# Nanobody replacements against a CYTH domain-containing protein

The target is a CYTH domain-containing protein from Bacteroidota.

Target sequence: METREIRWFSTEPFNKIETTFNRLFAGSIIEEPERLDTYLYTSCNEVNIKIRDGQLDIKKRTSEPKSRIKIGSNGGYAEKWIKWSIDNPLHVRPSEHWYEVRKQRKLVFLDEHNKIMSYKEDDSKPIGLQIELTNLCVDEKTFHSIALEWTSKEYNQNDEILENLLKDSELKLLQSMGYPEYLSTIVNKPLALLEF

Starting nanobody, numbered sequentially along the chain: EVQLQASGGGFVQPGGSLRLSCAASGATDNAKLAGWFRQAPGKEREFVSAINLIFPGLHYYADSVKGRFTISRDNSKNTVYLQMNSLRAEDTATYYCAWKALLDDLGDYTYWGQGTQVTVSS

Predicted complex (target, then binder):
């Protein structure tokens, strides 16, 4: 499955965006229970490997790194990813190469025309846009993320609903990265710091 | 382009304290990481401490300085400090500040300051 994604991370809550998200999408927000994703640290920003309850997910970035785009009044780095999922026979315990990320997500799904849509558990993943607000805990530290993920071939990043959501936002360009880069930025690996 | 000015070095007795400053000027908005390295004569440069400029609550220390040195940043985000306490003779070195920034067409690039001398001796 191929996606186009823009993701931002912060140590501070995205309070203005969250307030607008709750207002714009009231009644359509899916609040997931806390879950645990375990990521393999590879020092490679093009490969994202994680394990989640008997499933191994492998994602490969297929776009150029740091593809800068404008979205609303903000900048972000857009990434294209191809994902494979494998029923996981592996039993992996946390170690210096595997990092636990506890996540609590709020999701909304929009169709190809950026209209709010219902998502049912038994349905295939919808074609359109997923908007995700996530509280993260890594090594007992709290982070926050916002992600836009398109599964459609066509996307409209200049649509009024996205501009309204991200207007006057707390987003900074340097906060925009994928999970592999995020993890390499926040975990204390001596070699990564020595390559300063 | 970023220009770095390191200051605050000097002569101090063992057990004493010094505070180093690294003032950055120029295009500092793309900075990801700031920190300190040191080099004694005849030795290779070694990492001392760093502060994450994207995620400001994240600080890094070499094992040899943990508990004695503290890195911090001012509210303007243009100056990074290294508070050095309980100084030892082995801390004697030239201390260099460094800023790692993202350049759109070059990727990550590191700017280096000129260095400031720290001498710990009785």
């Amino acid at each position: 499955m191929e996606t186009r994604e823009i993701r931002w991370f912060s140590t501070e809550p995205f309070n203005k965006i969250e307030t607008t998200f709750n207002r714009l999408f009231a009644g359509s927000i899916i609040e997931e229970p806390e879950r645990l994703d375990t990521y393999l640290y590879t020092s490679c920003n093009e490969v994202n490997i994680k394990i989640r309850d008997g499933q191994l997910d492998i994602k490969k970035r297929t776009s150029e790194p740091k593809s800068r785009i404008k979205i609303g009044s903000n900048g972000g780095y857009a990434e294209k990813w191809i994902k494979w999922s494998i029923d996981n026979p592996l039993h992996v315990r946390p170690s210096e190469h595997w990092y636990e990320v506890r996540k609590q997500r709020k999701l909304v799904f929009l169709d190809e025309h950026n209209k709010i849509m219902s998502y049912k558990e038994d349905d295939s993943k919808p074609i359109g846009l997923q908007i995700e607000l996530t509280n993260l805990c890594v090594d007992e530290k709290t982070f926050h993320s916002i992600a836009l993920e398109w599964t459609s071939k066509e996307y409209n990043q200049n649509d009024e609903i996205l501009e309204n959501l991200l207007k006057d936002s707390e987003l900074k360009l340097l906060q925009s990265m994928g999970y592999p880069e995020y993890l390499s930025t926040i975990v204390n690996k001596p070699l990564a710091l020595l390559e300063f | 382009e970023v220009q770095l000015q390191a200051s605050g070095g000097g002569f101090v007795q063992p057990g004493g304290s010094l505070r180093l400053s690294c003032a950055a000027s120029g295009a500092t908005d793309n900075a990801k990481l700031a920190g300190w390295f040191r080099q004694a004569p005849g030795k290779e440069r070694e990492f001392v401490s760093a502060i994450n400029l994207i995620f400001p609550g994240l600080h890094y220390y070499a094992d040899s300085v943990k508990g004695r040195f503290t890195i911090s940043r001012d509210n303007s985000k243009n100056t990074v400090y290294l508070q050095m306490n309980s100084l030892r003779a082995e801390d004697t070195a030239t201390y260099y500040c460094a800023w790692k920034a993202l350049l759109d067409d070059l990727g990550d690039y590191t700017y280096w300051g000129q260095g400031t001398q720290v001498t710990v001796s009785s």

All structures here are computed, so every effect on binding is a prediction and none is a measurement.

## CDR2 and neighboring CDR1

The replacement N52R in CDR2 is computed to be strongly unfavorable. In the starting nanobody, which is the initial working design, N52 hydrogen-bonds to the backbone of target T185. The mutant cannot be placed reliably on the target, perhaps because a long, charged arginine does not fit where a compact amide approaches the main chain.

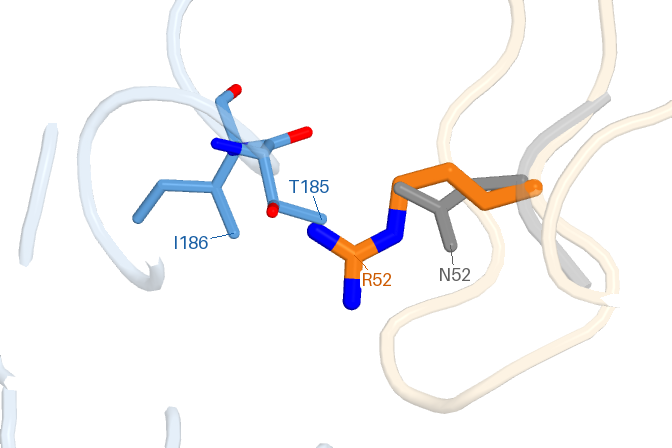
N52R laid onto the earlier pose near target T185 and I186, with the old side chain gray, the new one orange and target residues blue. Only one of the repeated predictions is pictured each time, with dashes for its possible hydrogen bonds; some don't hold up in repeat predictions, and the text doesn't count them.

G57S, also in CDR2, is predicted to be harmless, with no clear gain. The glycine has no stable contact, and serine only grazes target T11. This peripheral position seems to accept a small side chain, but the working design stays unchanged.

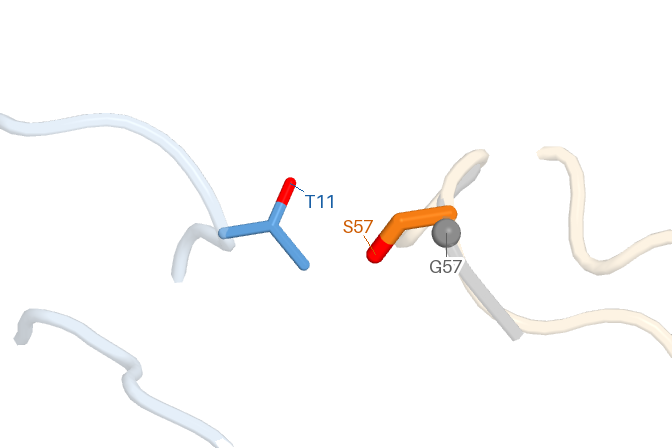
G57S beside target T11.

Together, the CDR1 replacements N30D and K32Y are predicted to be very harmful. N30 rests against target L174, and K32 forms a salt bridge with target E181. The mutant has no dependable binding pose. Putting a carboxylate beside leucine and removing a charge pair could each be costly, and their effects cannot be separated.

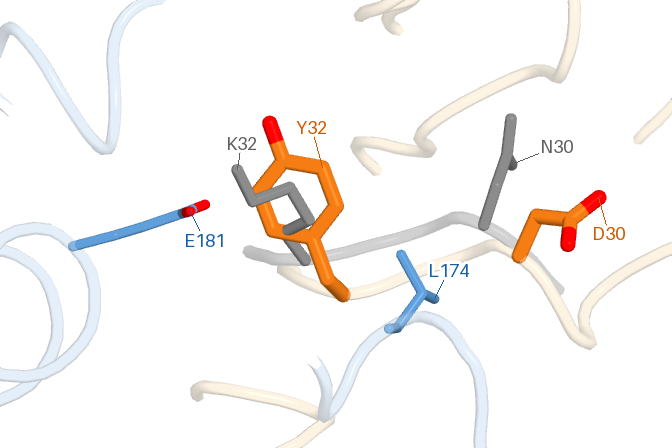
K32Y and N30D with target L174 and E181.

## The target's F9–E12 segment and C-terminal tail

The combination of L33Y, F55Q, L102M and L106D is computed to be favorable and becomes the working design. In CDR2, F55 lies across a largely hydrophobic patch that includes target F9, F143, M177, Y182 and I186. Q55 covers less surface, but it hydrogen-bonds to the backbone of target F9 and T11 and to target Y182. In CDR1, Y33 keeps the leucine's contact with target F196 and also reaches target A192 and L193. In CDR3, M102 retains target L174 but leaves target K66 and Y77, which D106 now brushes from a previously unengaged position.

The nanobody also shifts. P56 gains a backbone hydrogen bond to target T11 and a contact with target E12, and L58 meets target T11, while the K32 salt bridge and the N52 hydrogen bond disappear. Better pairing with the target's exposed backbone is a plausible source of the gain, though no single replacement can be credited.

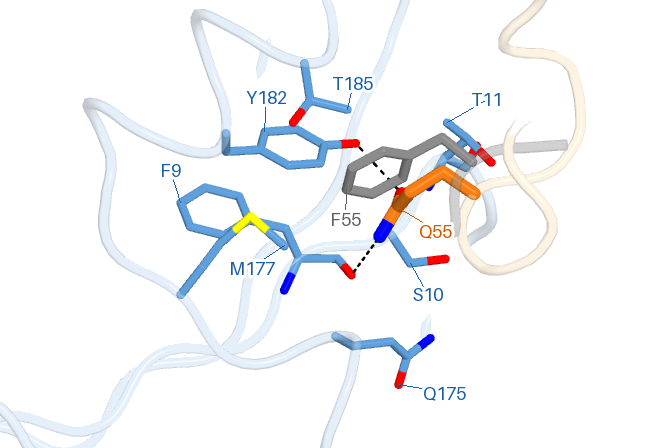
F55Q among target F9, S10, T11, Q175, M177, Y182 and T185.

A mutant carrying Y33F and Q55R is computed to be highly unfavorable, and no trustworthy complex emerges. Phenylalanine removes the hydroxyl from a ring that lies against target A192, L193 and F196. Arginine replaces an amide that can both donate and accept hydrogen bonds with a larger, charged donor. The second change looks more disruptive chemically, but neither is tested alone.

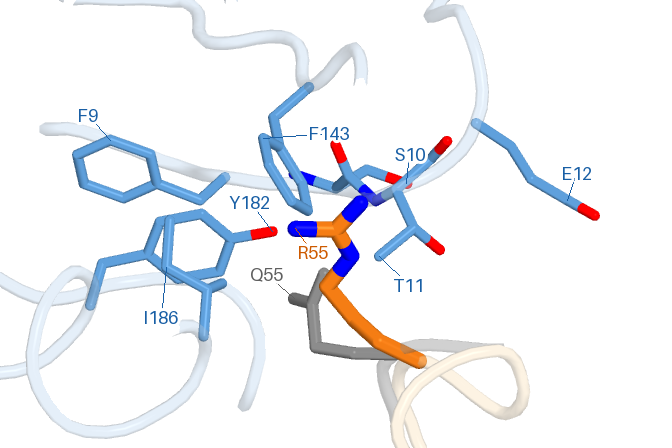
Q55R laid onto the earlier pose near target F9–E12, F143, Y182 and I186.

G107S in CDR3 is predicted to be helpful and is carried forward. Neither glycine nor serine makes a stable target contact, and framework Y60 loses its contact with target N188, so the contacts do not explain the gain. Serine may restrict the loop's flexibility. In this new working design, neighboring D106 is well engaged with target K66, R68 and Y77.

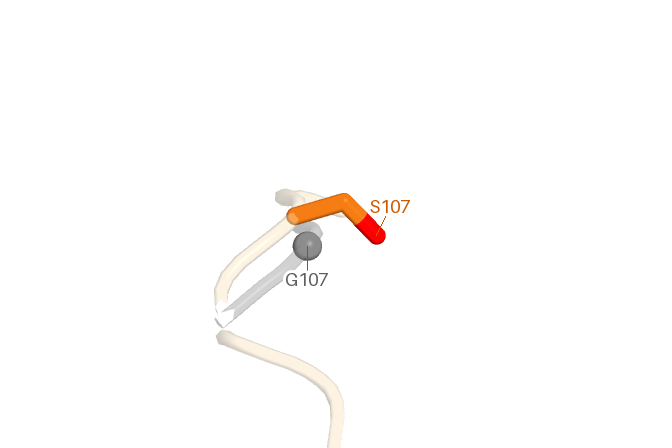
G107S, with no target residue close enough to be drawn.

Pairing Q55L with P56L in CDR2 is computed to be unfavorable. L55 still lies along target F9, S10 and T11, but it cannot make the glutamine's side-chain hydrogen bonds. L56 keeps the backbone bond to target T11 and loses the proline's contact with target E12. L58 trades target T11 for F143, and D104 gains a backbone bond to target R68. These additions apparently fail to offset the lost polar contacts or the loss of proline's rigidity.

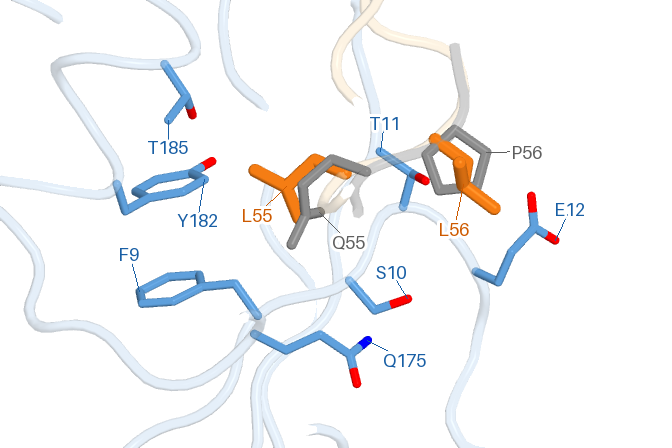
Q55L and P56L beside target F9–E12, Q175, Y182 and T185.

Y33R combined with P56L is predicted to be severely harmful, leaving the binding mode unresolved. In the current model, Y33 sits against target L194 in the hydrophobic tail, an unlikely home for arginine's charge. Because the previous mutant keeps a defined pose with P56L, suspicion falls on R33, although the two mutants also differ at position 55.

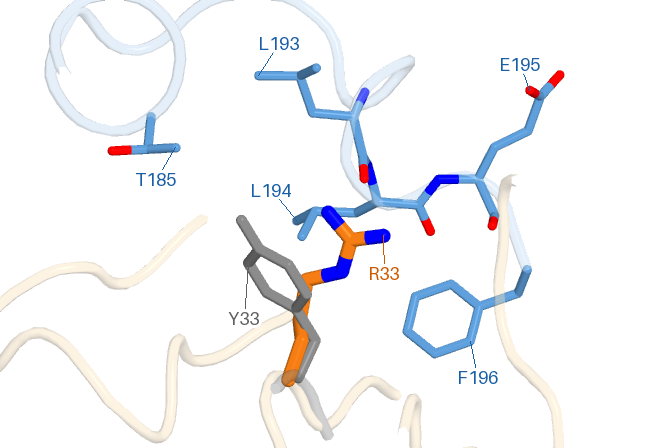
Y33R laid onto the earlier pose near target T185 and L193–F196.

For N30I with Q55I, the computed effect is strongly unfavorable. Position 30 only skims target L174, whether asparagine or isoleucine. I55 loses the glutamine's hydrogen bonds and makes only glancing contact with target T11, Y182, T185 and I186. As the pose moves, I54, P56 and L58 lose contacts with target Q175 or T11, although framework F47 gains target L193. A branched, nonpolar side chain at 55 may seat CDR2 poorly, but a contribution from I30 remains possible.

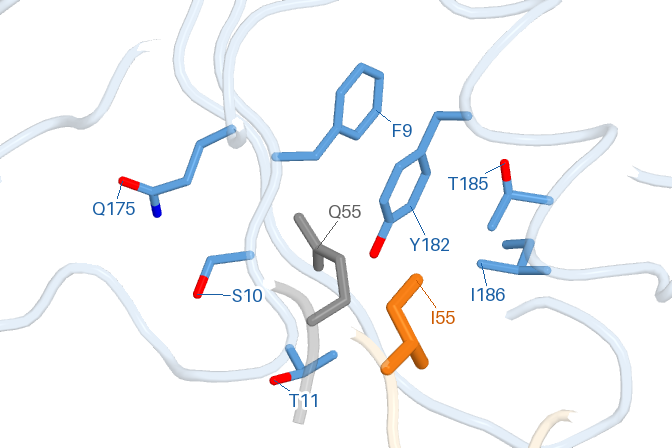
Q55I among target F9, S10, T11, Q175, Y182, T185 and I186.

## CDR1 and CDR3 at the tail and the K66 loop

N30D, G35R, D106E and D108I are jointly predicted to be very harmful, and the mutant finds no credible docking position. D106 forms a salt bridge with target R68 and hydrogen-bonds to target Y77 and, through a backbone interaction, to target K66. Glutamate keeps the charge but may overshoot this arrangement. I108 removes an acid near target K66, R35 adds bulk and charge where glycine just reaches target F196, and D30 puts a charge near target L174. Any of these could contribute.

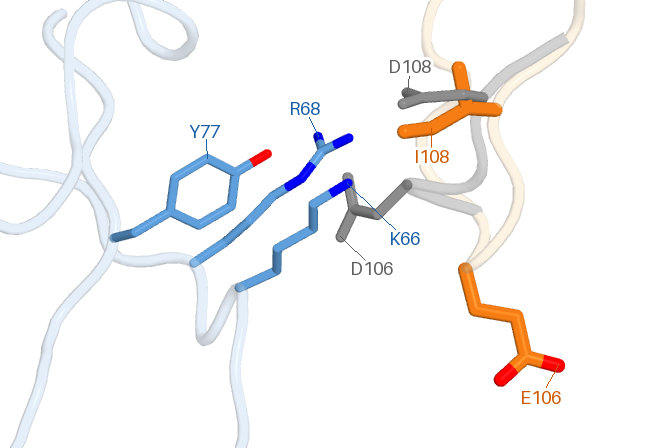
D106E and D108I laid onto the earlier pose near target K66, R68 and Y77.

Y33D alone is computed to be highly unfavorable, with no well-defined complex. It replaces the ring lying against target L194 with a short carboxylate. Together with the arginine mutant, this suggests that the target's tail needs a nonpolar surface from binder position 33 and tolerates charge there poorly.

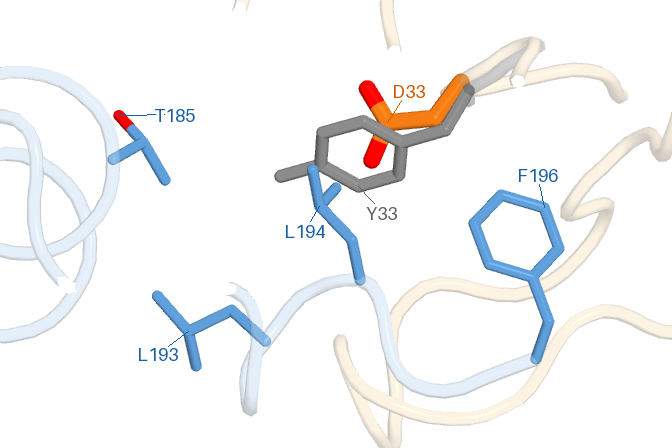
Y33D laid onto the earlier pose near target T185, L193, L194 and F196.

The CDR3 pair K100N and D106Y is predicted to be markedly harmful. K100 lies against target F196, presumably through its long aliphatic segment, whereas the shorter N100 only grazes target A192. Y106 touches target P65 and K66 but gives up the aspartate's salt bridge and hydrogen bonds. In the shifted pose, D105 takes over pairing with target R68, L58 reaches target F143 and K32 moves away from the like-charged target K66. These adjustments appear insufficient to compensate.

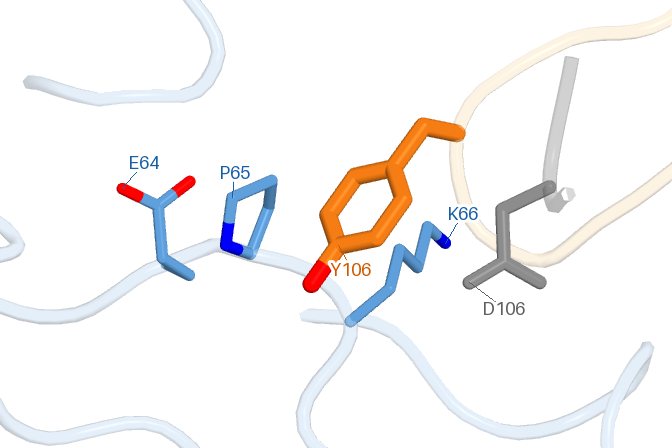
D106Y near target E64, P65 and K66, with the old binder laid onto the new pose.

Combining K100N with D106S is computed to be strongly unfavorable, and here the pose is indeterminate. Serine avoids tyrosine's bulk but still lacks a charge to pair with target R68. Since both mutants share K100N, the lost contact with target F196 could explain their outcomes as readily as the lost aspartate.

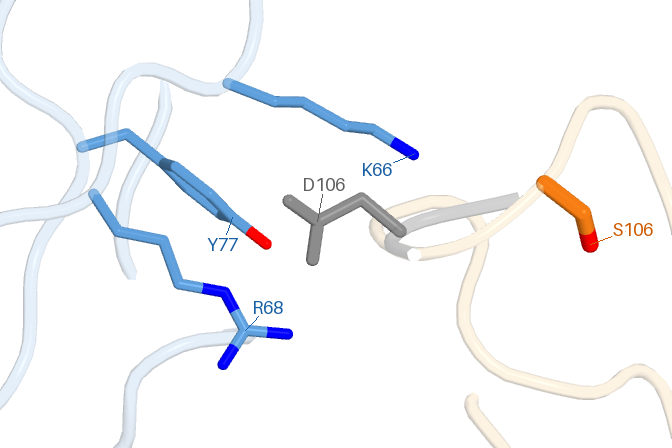
D106S laid onto the earlier pose near target K66, R68 and Y77.

A98S at the base of CDR3 is predicted to be harmless, leaving the design about level, and is not retained. Alanine touches target F196, whereas serine has no persistent contact. This small contact seems dispensable, perhaps because other binder residues also surround the ring.

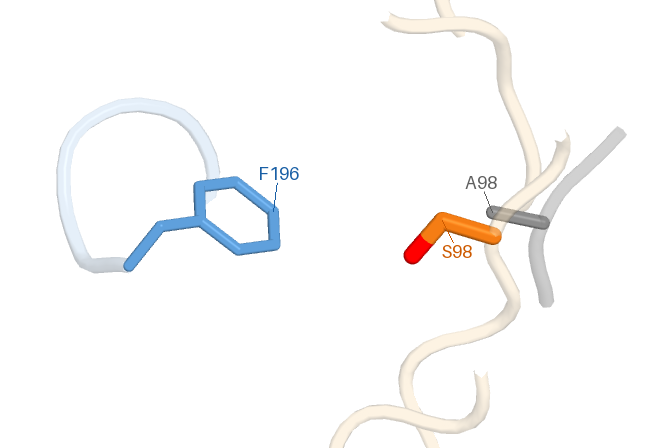
A98S beside target F196.

On its own, K100Y is predicted to be severely harmful. Tyrosine might seem a natural partner for target F196, yet the mutant has no reliable pose. With the asparagine mutants, this suggests that the site suits a long, slender, flexible side chain, although a role for lysine's charge is also possible.

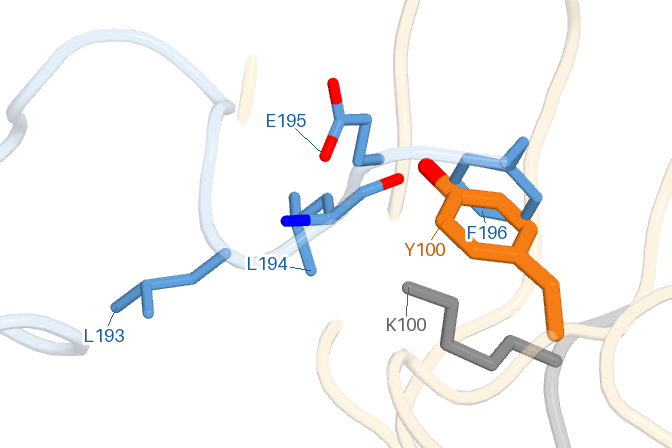
K100Y laid onto the earlier pose near target L193–F196.

## CDR2 against the target helices

I54V together with Y109K is computed to be favorable, and both enter the working design. In CDR2, the smaller V54 preserves the isoleucine's contacts with target L174 and Q175. Position 109 in CDR3 has no stable contact as either residue. Framework F47 gains a contact with target L193, which may reflect slightly closer seating, but the contacts do not reveal which replacement matters.

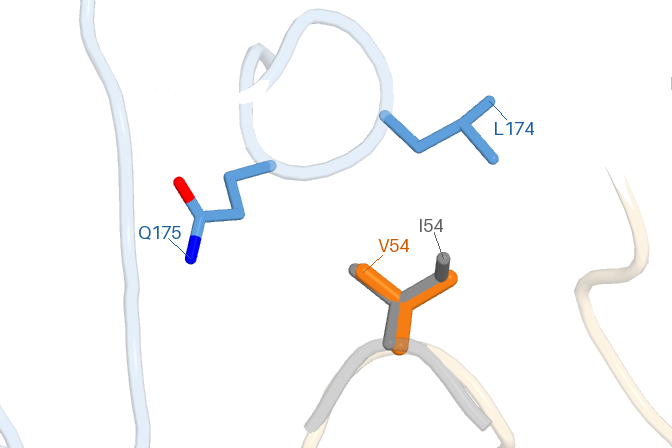
I54V against target L174 and Q175.

N52I with L58F in CDR2 is computed to be highly unfavorable and yields no convincing complex. N52 now only skims target T185, while L58 sits against target T11 and I186. Both replacements add nonpolar bulk and could crowd the loop. As with N52R, the result is consistent with a need for a small polar residue at 52, though F58 may share responsibility.

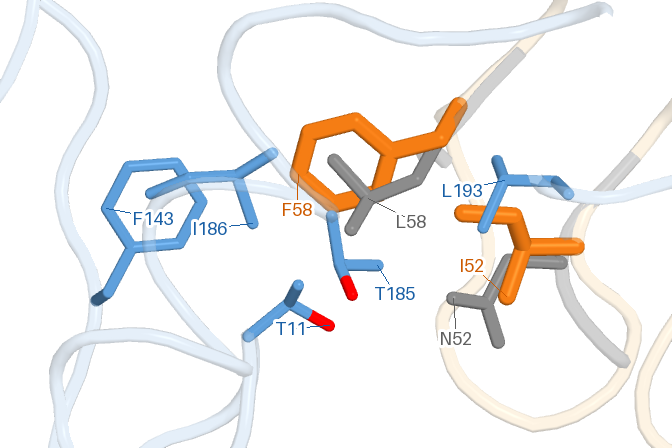
L58F and N52I laid onto the earlier pose near target T11, F143, T185, I186 and L193.

## The assembled interface

The best design overall carries L33Y, I54V, F55Q, L102M, L106D, G107S and Y109K. It is computed to be far more favorable than the starting nanobody, and its interface is modeled with confidence.

Final sequence: EVQLQASGGGFVQPGGSLRLSCAASGATDNAKYAGWFRQAPGKEREFVSAINLVQPGLHYYADSVKGRFTISRDNSKNTVYLQMNSLRAEDTATYYCAWKAMLDDDSDKTYWGQGTQVTVSS

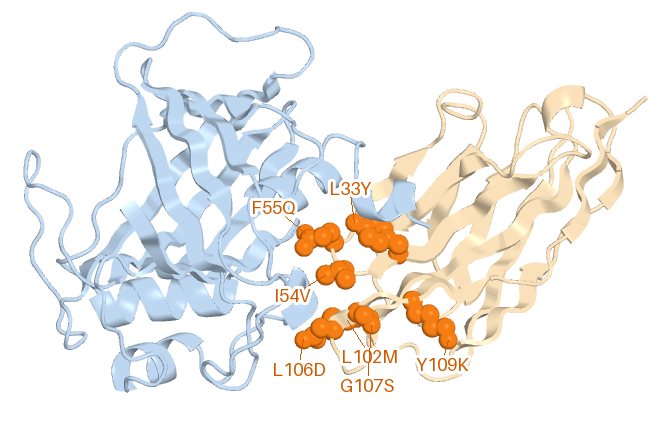
The final complex, with the target pale blue, the binder pale orange and side chains that differ from the start shown as orange spheres.

## What the target wants from a binder

The predictions favor nonpolar cover for the target's tail. Binder Y33, F47, A50 and Y60 meet target L193, while Y33, F37, A98, K100, T110 and W112 surround target F196. Position 33 suits a large uncharged side chain, and position 100 suits lysine, which also hydrogen-bonds to the backbone of target A192. Binder V54 and M102 provide aliphatic contact with target L174.

Elsewhere, the models favor precise polar pairing. Glutamine at binder position 55 bonds to the backbone of target F9 and T11 and to target Y182, supported by P56 and L58, while binder Y60 bonds to the backbone of target T185. The target's basic loop suits short acidic side chains, with binder D106 pairing with R68 and binder D108 with K66. Serine at binder position 107 is favored without a stable contact of its own.

The clearest replacements to avoid, each predicted to be harmful alone, are aspartate at 33, arginine at 52 and tyrosine at 100. Evidence from combined mutants also argues, less firmly, against changing N30, Q55, P56 or D106, shortening K100, or adding bulk at 35 or 58.